# Editing a nanobody against a BolA family protein

The target is a BolA family transcriptional regulator from Alphaproteobacteria: MNRKAKITNILNENLDLYRCYVSDVSESHKGHSGYVKGEETHFEVFIISNDFENKNRLERHKMVNNFLKNEFLGSLHSITYKLMTVSESKKN

The starting nanobody, numbered sequentially rather than by an antibody scheme: QVQLQESGGGLVQAGGSLRLSCAASGNTSDILVSGWYRQAPGKEREFVAGINDEPTKYADSVKGRFTISRDNAKNTVYLQMNSLKPEDTAVYYCAAITTVRASKYWGQGTQVTVSS

Folding the sequences together gives this model.
């Protein structure tokens, strides 16, 4: 199971997902610290879930980082998060 | 914010041992995961060992020879390297993930050179 799929499974097991997009963006970080050719080192993660209700940005990051902590034991180096409630996602 | 400082690198003969230290400062109570990485000349940086609240993890190439450990009172993570081989020659980097940032903090690195 690749890292994209493993991250997706962990998020689905721990959150009530309205939307979840997990993108491997490792090639856009080639040459930067932590990049490993052929490994999935950098991700963008966009989650829409009401589990984020009444949580500020920092609290949401703590929550999701804790679910994914074991994935950082290895070549996963960075995740950029966008973490929204359903109502927040409807405010364009 | 977390700052990481490696120490303990140097020159050692094959078969020898070396102990690296990674001292953390700043908001160290936020550290969720710590690890060691290495970069040999002309190669990409690779995972060596990692530690969190649960199991330790090792790259296959170092299992049985390297041991990662942590002293929470000193905010320091160690890498004990035994049975060193010339292919272990690299700059060794300490890294950490905090609960509040999903991008690794890195130290400056410490050189380990294993002579045959």
């Amino acid at each position: 199971m690749n890292r994209k799929a493993k991250i997706t499974n962990i998020l689905n097991e721990n959150l009530d997902l309205y939307r979840c997009y997990v993108s491997d963006v490792s090639e856009s970080h080639k040459g930067h610290s932590g990049y490993v050719k052929g490994e999935e080192t950098h991700f963008e993660v966009f989650i829409i879930s009401n589990d984020f209700e009444n949580k500020n940005r920092l609290e949401r990051h703590k929550m999701v980082n804790n679910f994914l902590k074991n994935e950082f034991l290895g070549s996963l180096h960075s995740i950029t998060y966008k973490l929204m409630t359903v109502s927040e996602s409807k405010k364009n | 914010q977390v700052q990481l400082q490696e120490s303990g690198g140097g020159l050692v003969q094959a078969g020898g041992s070396l102990r690296l230290s990674c001292a953390a400062s700043g908001n160290t109570s936020d550290i969720l995961v710590s690890g060691w990485y290495r970069q040999a000349p002309g190669k990409e940086r690779e995972f060596v060992a990692g530690i969190n609240d649960e199991p330790t993890k090792y790259a296959d190439s170092v299992k049985g020879r390297f041991t990662i450990s942590r002293d929470n009172a000193k905010n320091t993570v160690y890498l004990q390297m035994n049975s060193l081989k010339p292919e272990d020659t690299a700059v060794y980097y300490c890294a950490a993930i905090t609960t509040v940032r999903a991008s690794k903090y890195w130290g400056q690195g410490t050189q380990v050179t294993v002579s045959s």

All structures and changes in binding described here were predicted, not measured.

1. The first step made N52->D + I97->L in the nanobody's CDR2 and CDR3. The starting design had no reliable placement on the target, so neither old residue had known contacts. The pair was predicted to diminish binding. The variant was just as hard to place, leaving no structural explanation.

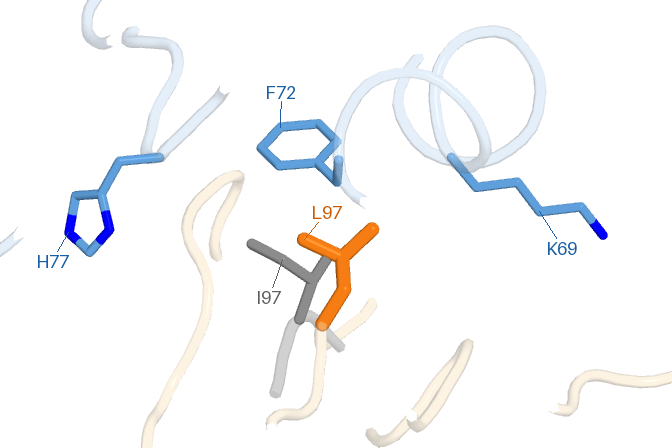
Nanobody edit I97->L near target K69, F72 and H77, with the old side chain gray, the new one orange and target residues blue. The close-ups each come from a single predicted structure, whose polar contacts are dashed; some don't hold up in repeat predictions, and the text doesn't count them.

2. L32->G + S34->V changed CDR1 of the starting design, where contacts were likewise unknown. This was predicted to be deleterious. Glycine removes a hydrophobic side chain and loosens the backbone, but without a trustworthy complex, that is only a possible cause.

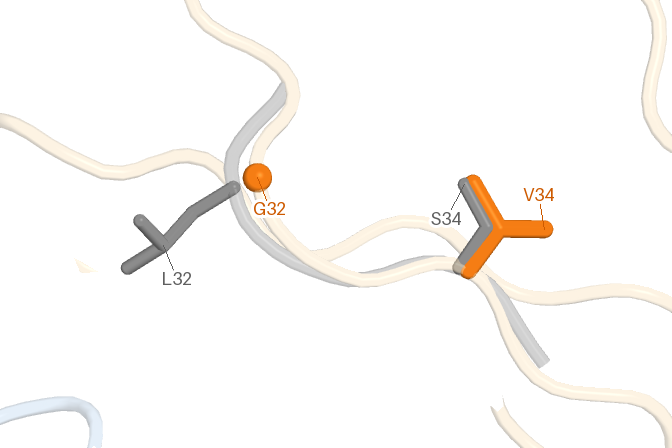
L32->G + S34->V with the designs superimposed and no target residue close enough to draw.

3. N52->Q + R101->N lengthened a CDR2 amide and removed a CDR3 charge, neither with an established partner. Predicted binding diminished. The binding mode stayed unresolved, and the starting design remained the running best.

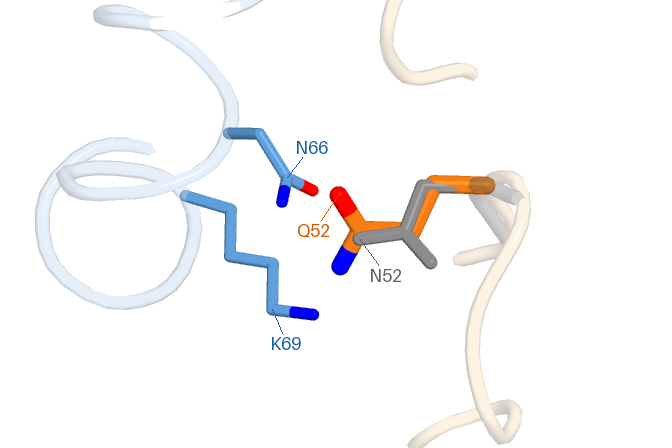
N52->Q near target N66 and K69, with the designs superimposed.

4. I97->W + S103->N enlarged two CDR3 residues whose contacts were still undefined. The edits were predicted to be deleterious. Again, no dependable complex emerged to show why.

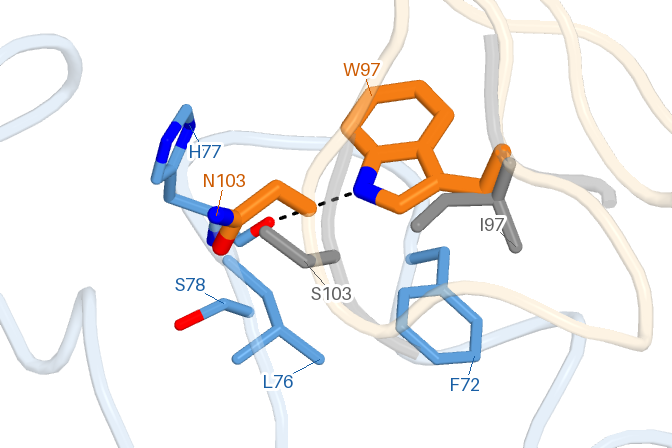
I97->W + S103->N near target F72, L76, H77 and S78.

5. T99->S + K104->R made conservative swaps in CDR3, also at positions without assigned contacts. They were predicted to boost binding and became part of the running best. The nanobody could now be placed: S99 hydrogen-bonded through its backbone to target N65, while R104 lay against target H77 and hydrogen-bonded to the backbone of F72, G74 and L76. Arginine's guanidinium group suits a cluster of backbone carbonyls, which may explain the gain, though S99 could share the credit.

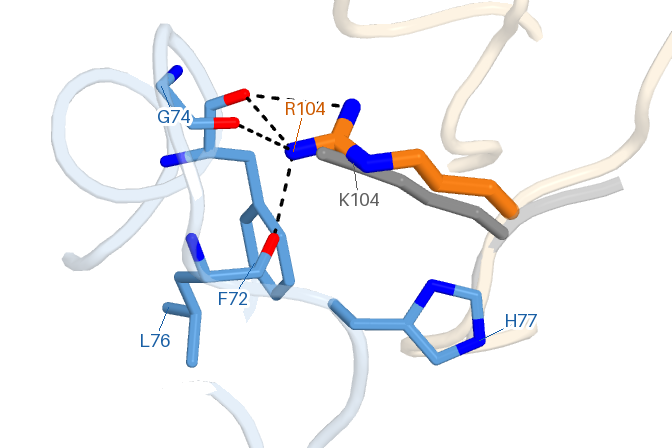
K104->R beside target F72, G74, L76 and H77.

6. S99->Y + R104->Y put aromatic rings at the same positions, replacing the serine bonded to target N65 and the arginine that held the target's backbone. Predicted binding diminished sharply, and the placement became uncertain. Tyrosine cannot reproduce arginine's spread of hydrogen bonds, and a ring at 99 may also have been too bulky.

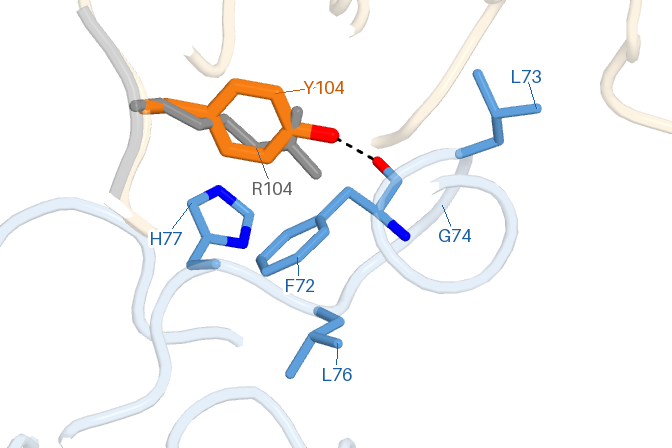
R104->Y beside the target stretch from F72 to H77.

7. P55->E replaced a CDR2 proline that only grazed target N70 and L73. The edit was predicted to boost binding greatly and was carried forward. E55 rested against both residues and hydrogen-bonded to N70. The nanobody's E54 gained a salt bridge with target K69, and its A102 settled against target F72, although its S103 drew away from target S78. Removing proline's backbone constraint may have let CDR2 fit the target better.

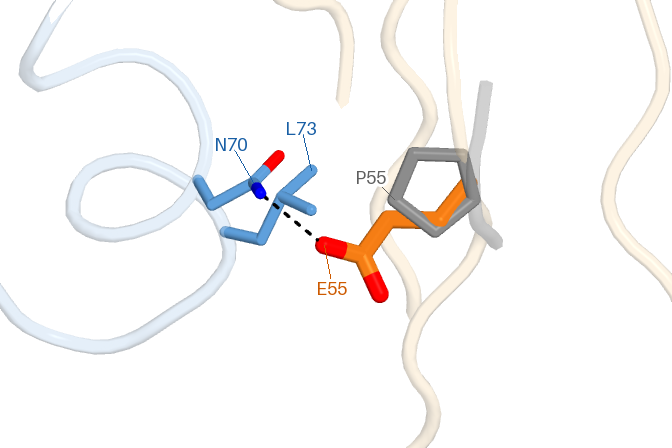
P55->E beside target N70 and L73.

8. G50->L added a side chain at the base of CDR2, where glycine had only slight contact with target L73. This was predicted to be strongly deleterious, and no reliable complex remained. A leucine beside a leucine sounds attractive, but there was probably no room for it.

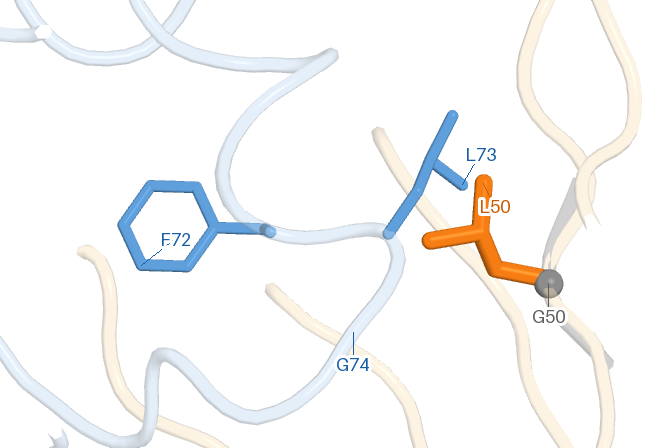
G50->L near target F72, L73 and G74, with the variant laid onto the earlier design's pose.

9. S103->R + R104->S exchanged neighbors in CDR3. The serine had brushed target H77 and S78, while the arginine had bonded to the backbone of target F72, G74 and L76. The swap was predicted to diminish binding greatly. Both new residues merely skimmed target H77, and the nanobody's E55 and A102 lost some packing. An arginine one position over apparently could not take on the same job.

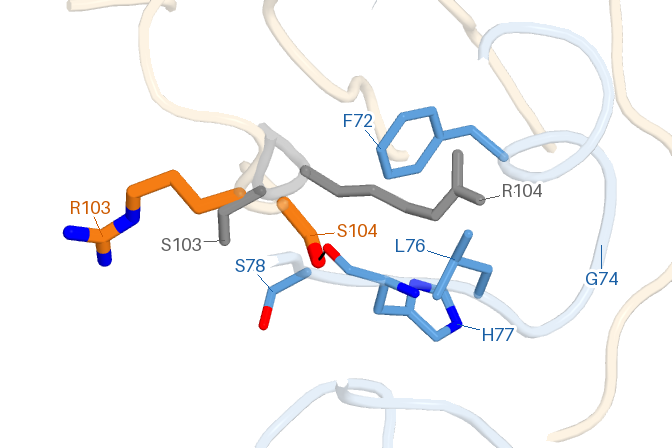
S103->R + R104->S near target F72, G74, L76, H77 and S78.

10. V33->G + S103->G removed a CDR1 valine nestled against target K69, F72 and L73, along with the lightly engaged CDR3 serine. The prediction was strongly deleterious, with no clear binding mode. Losing valine's hydrophobic contact seems the likelier cause, although the glycines could also have made both loops floppier.

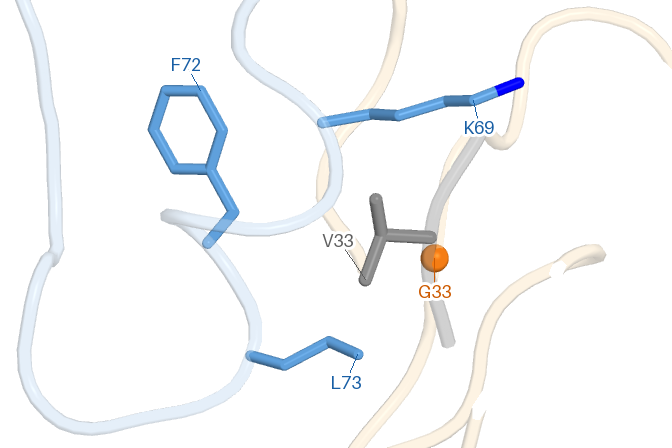
V33->G beside target K69, F72 and L73.

11. G50->Y + R104->T changed both the glycine near target L73 and the arginine bonded to the target's backbone. Predicted binding diminished steeply, and the nanobody could no longer be placed reliably. Either edit might suffice: tyrosine adds bulk where leucine had fared poorly, and threonine lacks arginine's reach.

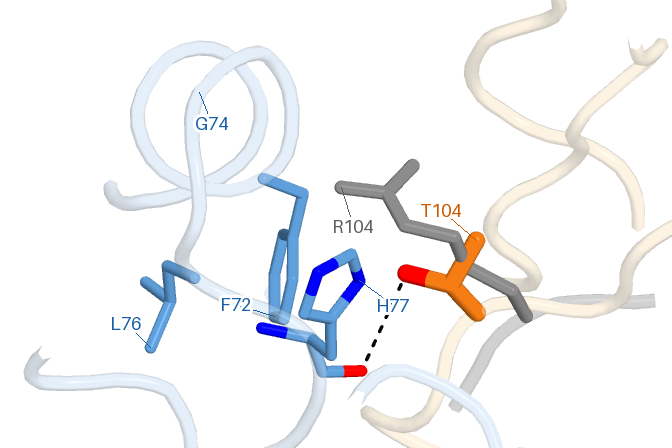
R104->T near target F72, G74, L76 and H77.

12. I51->F + K57->R edited CDR2 around target L73, which the isoleucine scarcely reached and the lysine both leaned on and hydrogen-bonded through the target's backbone. The pair was predicted to be beneficial and gave a new running best. F51 and R57 made the same contacts as their predecessors. Elsewhere, the nanobody's Y37 met target G74 and its R104 paired backbone to backbone with target H77, while the E55 contact with target N70 and the R104 bond to target G74 disappeared. The gain may reflect a small reseating, but cannot be assigned to either edit.

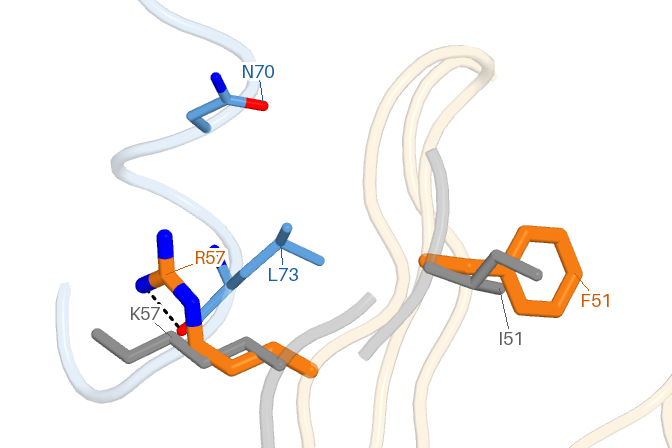
I51->F + K57->R near target N70 and L73.

13. E54->H replaced the CDR2 glutamate that lay against target K69 and formed a salt bridge with it. The edit was predicted to be neutral and was not kept. H54 only brushed target K69 and N70, and the nanobody's V33 lost its packing with K69. The salt bridge thus looked dispensable, perhaps because the neighboring D53 also offered that lysine a negative charge.

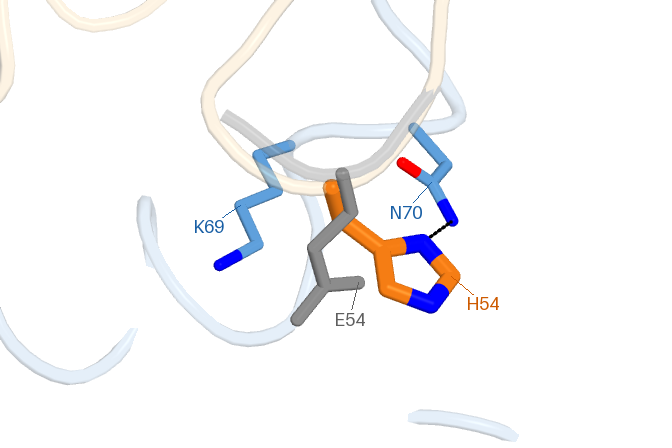
E54->H beside target K69 and N70.

14. N52->E + A102->G touched CDR2 and CDR3. The asparagine had hydrogen-bonded to target N70 and the backbone of K69. The alanine had sat among target F72, I79 and Y81, pairing its backbone with I79. The edits were predicted to be strongly deleterious and left the placement uncertain. Glutamate lacks asparagine's side-chain hydrogen-bond donor, and glycine lacks the methyl that filled a hydrophobic niche, so both are plausible causes.

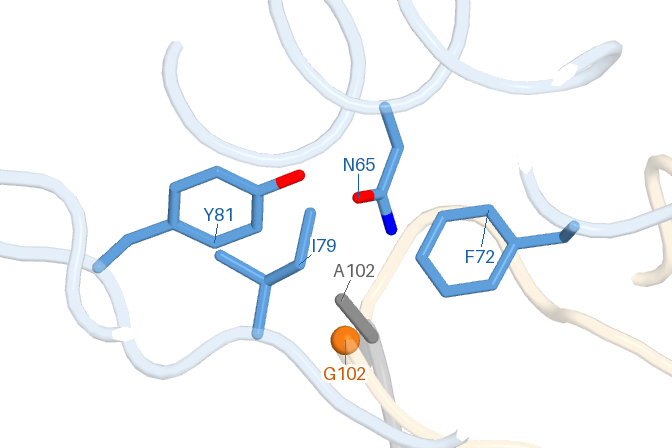
A102->G near target N65, F72, I79 and Y81.

15. R101->Q + R104->Y replaced two CDR3 arginines, the first only near target N65, the second bonded to target H77 and the backbone of F72 and L76. Predicted binding diminished greatly. Q101 stayed peripheral. Y104 kept the backbone bonds to target F72 and H77 but lost the one to L76, and the nanobody's V33 and Y37 slipped from target L73 and G74. The thinner network at 104 is the likelier explanation.

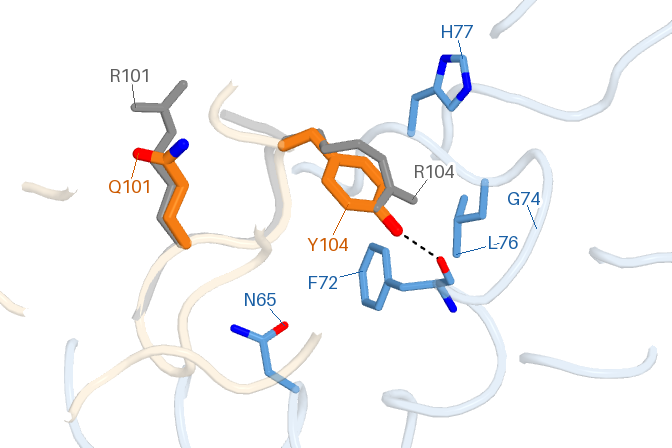
R101->Q + R104->Y near target N65, F72, G74, L76 and H77.

16. R101->K + S103->R changed CDR3 residues with only glancing contacts, to target N65 and to target H77 and S78 respectively. The predicted effect was neutral, so the running best stood. The new side chains were equally peripheral, though the nanobody's V33 eased off target K69. Tolerance of R103 here suggests that the loss in step 9 came mainly from removing R104.

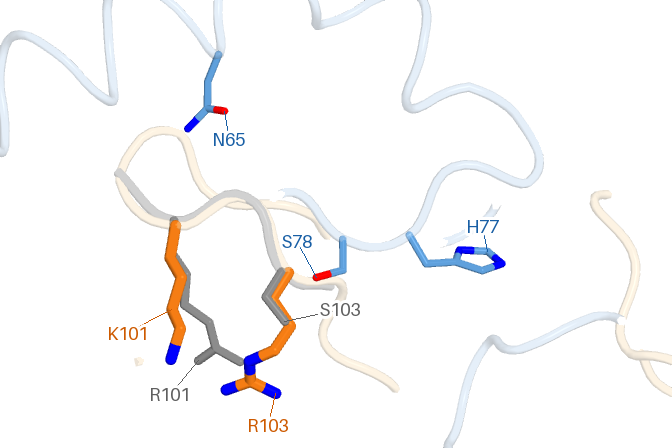
R101->K + S103->R near target N65, H77 and S78.

17. F51->I + I97->F restored the original residue at 51, on the fringe of target L73, and enlarged a CDR3 isoleucine resting on target F72. This was predicted to diminish binding greatly. F97 reached target N65 as well as F72, and CDR2 gained hydrogen bonds to target N70. However, framework Y37 lost its packing against target G74 and H77, and framework E44 left target V36. The larger ring may have tilted the nanobody, though the reversion could also have contributed.

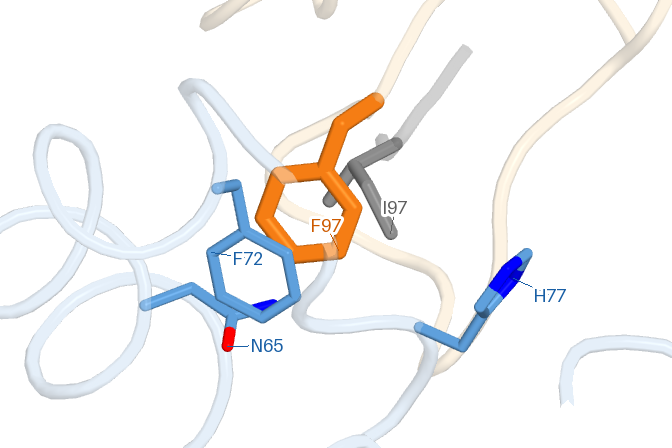
I97->F beside target N65, F72 and H77.

18. N52->I + I97->V replaced the asparagine bonded to target K69 and N70 and shortened the isoleucine against target F72. The pair was predicted to be strongly deleterious, with no dependable complex. Isoleucine cannot make asparagine's side-chain hydrogen bonds, and valine may have left a gap beside F72.

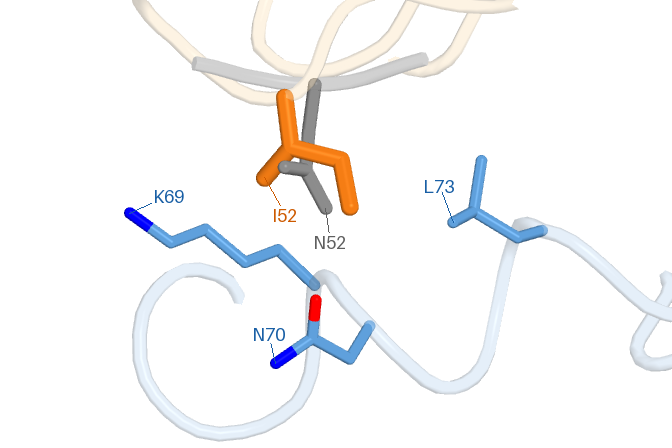
N52->I near target K69, N70 and L73.

19. S99->D + R104->F changed the serine whose backbone bonded to target N65 and the arginine that engaged target F72, L76 and H77. Predicted binding diminished. D99 kept its backbone bond and reached target K62. F104 lay against target F72 and H77 and kept the backbone pairing, but made no side-chain hydrogen bonds, and the nanobody's V33, Y37 and A102 lost some packing. Aromatic contact probably made up only partly for arginine's polar network.

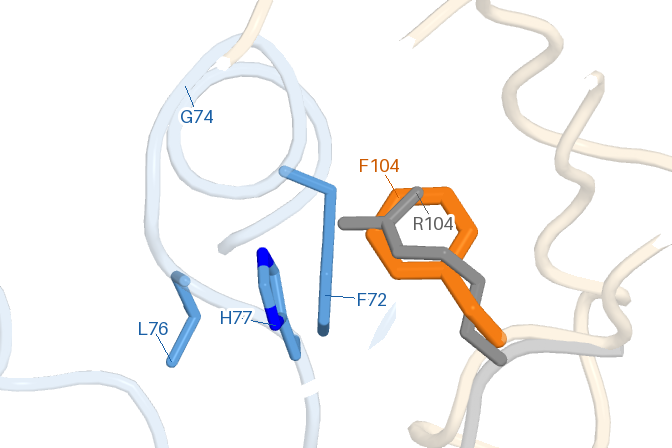
R104->F beside target F72, G74, L76 and H77.

The overall best was the design from step 12, predicted to bind far better than the start. It carried I51->F + P55->E + K57->R + T99->S + K104->R: QVQLQESGGGLVQAGGSLRLSCAASGNTSDILVSGWYRQAPGKEREFVAGFNDEETRYADSVKGRFTISRDNAKNTVYLQMNSLKPEDTAVYYCAAITSVRASRYWGQGTQVTVSS

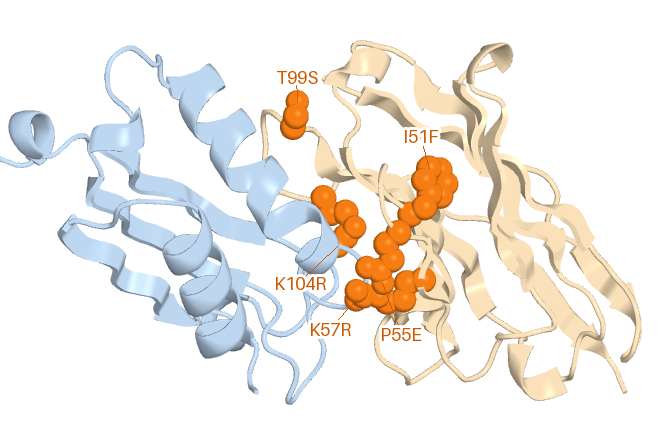
The final complex, with the target pale blue, the nanobody pale orange and side chains that differ from the start as orange spheres.

The predictions favor a binder that covers the target's hydrophobic F72 and L73 while hydrogen-bonding to the exposed backbone around them. On the nanobody, arginine at 104 suits that backbone: every variant replacing it fared worse, though each carried another edit too. The modelled packing comes from compact hydrophobic residues, with V33 against target F72 and L73, I97 against F72, and A102 among F72, I79 and Y81. Framework Y37, F47 and W106 extend the contact along target L73, G74 and H77.

In CDR2, the predictions favor asparagine at 52 to bond with target K69 and N70, and glutamate over proline at 55, the only gain traced to a single edit. F51, R57 and S99 are favored as members of their pairs. Nanobody positions 54, 101 and 103 look more forgiving. The predictions argue against adding bulk at 50, resizing I97, replacing N52 or R104, and trimming V33 or A102 to glycine.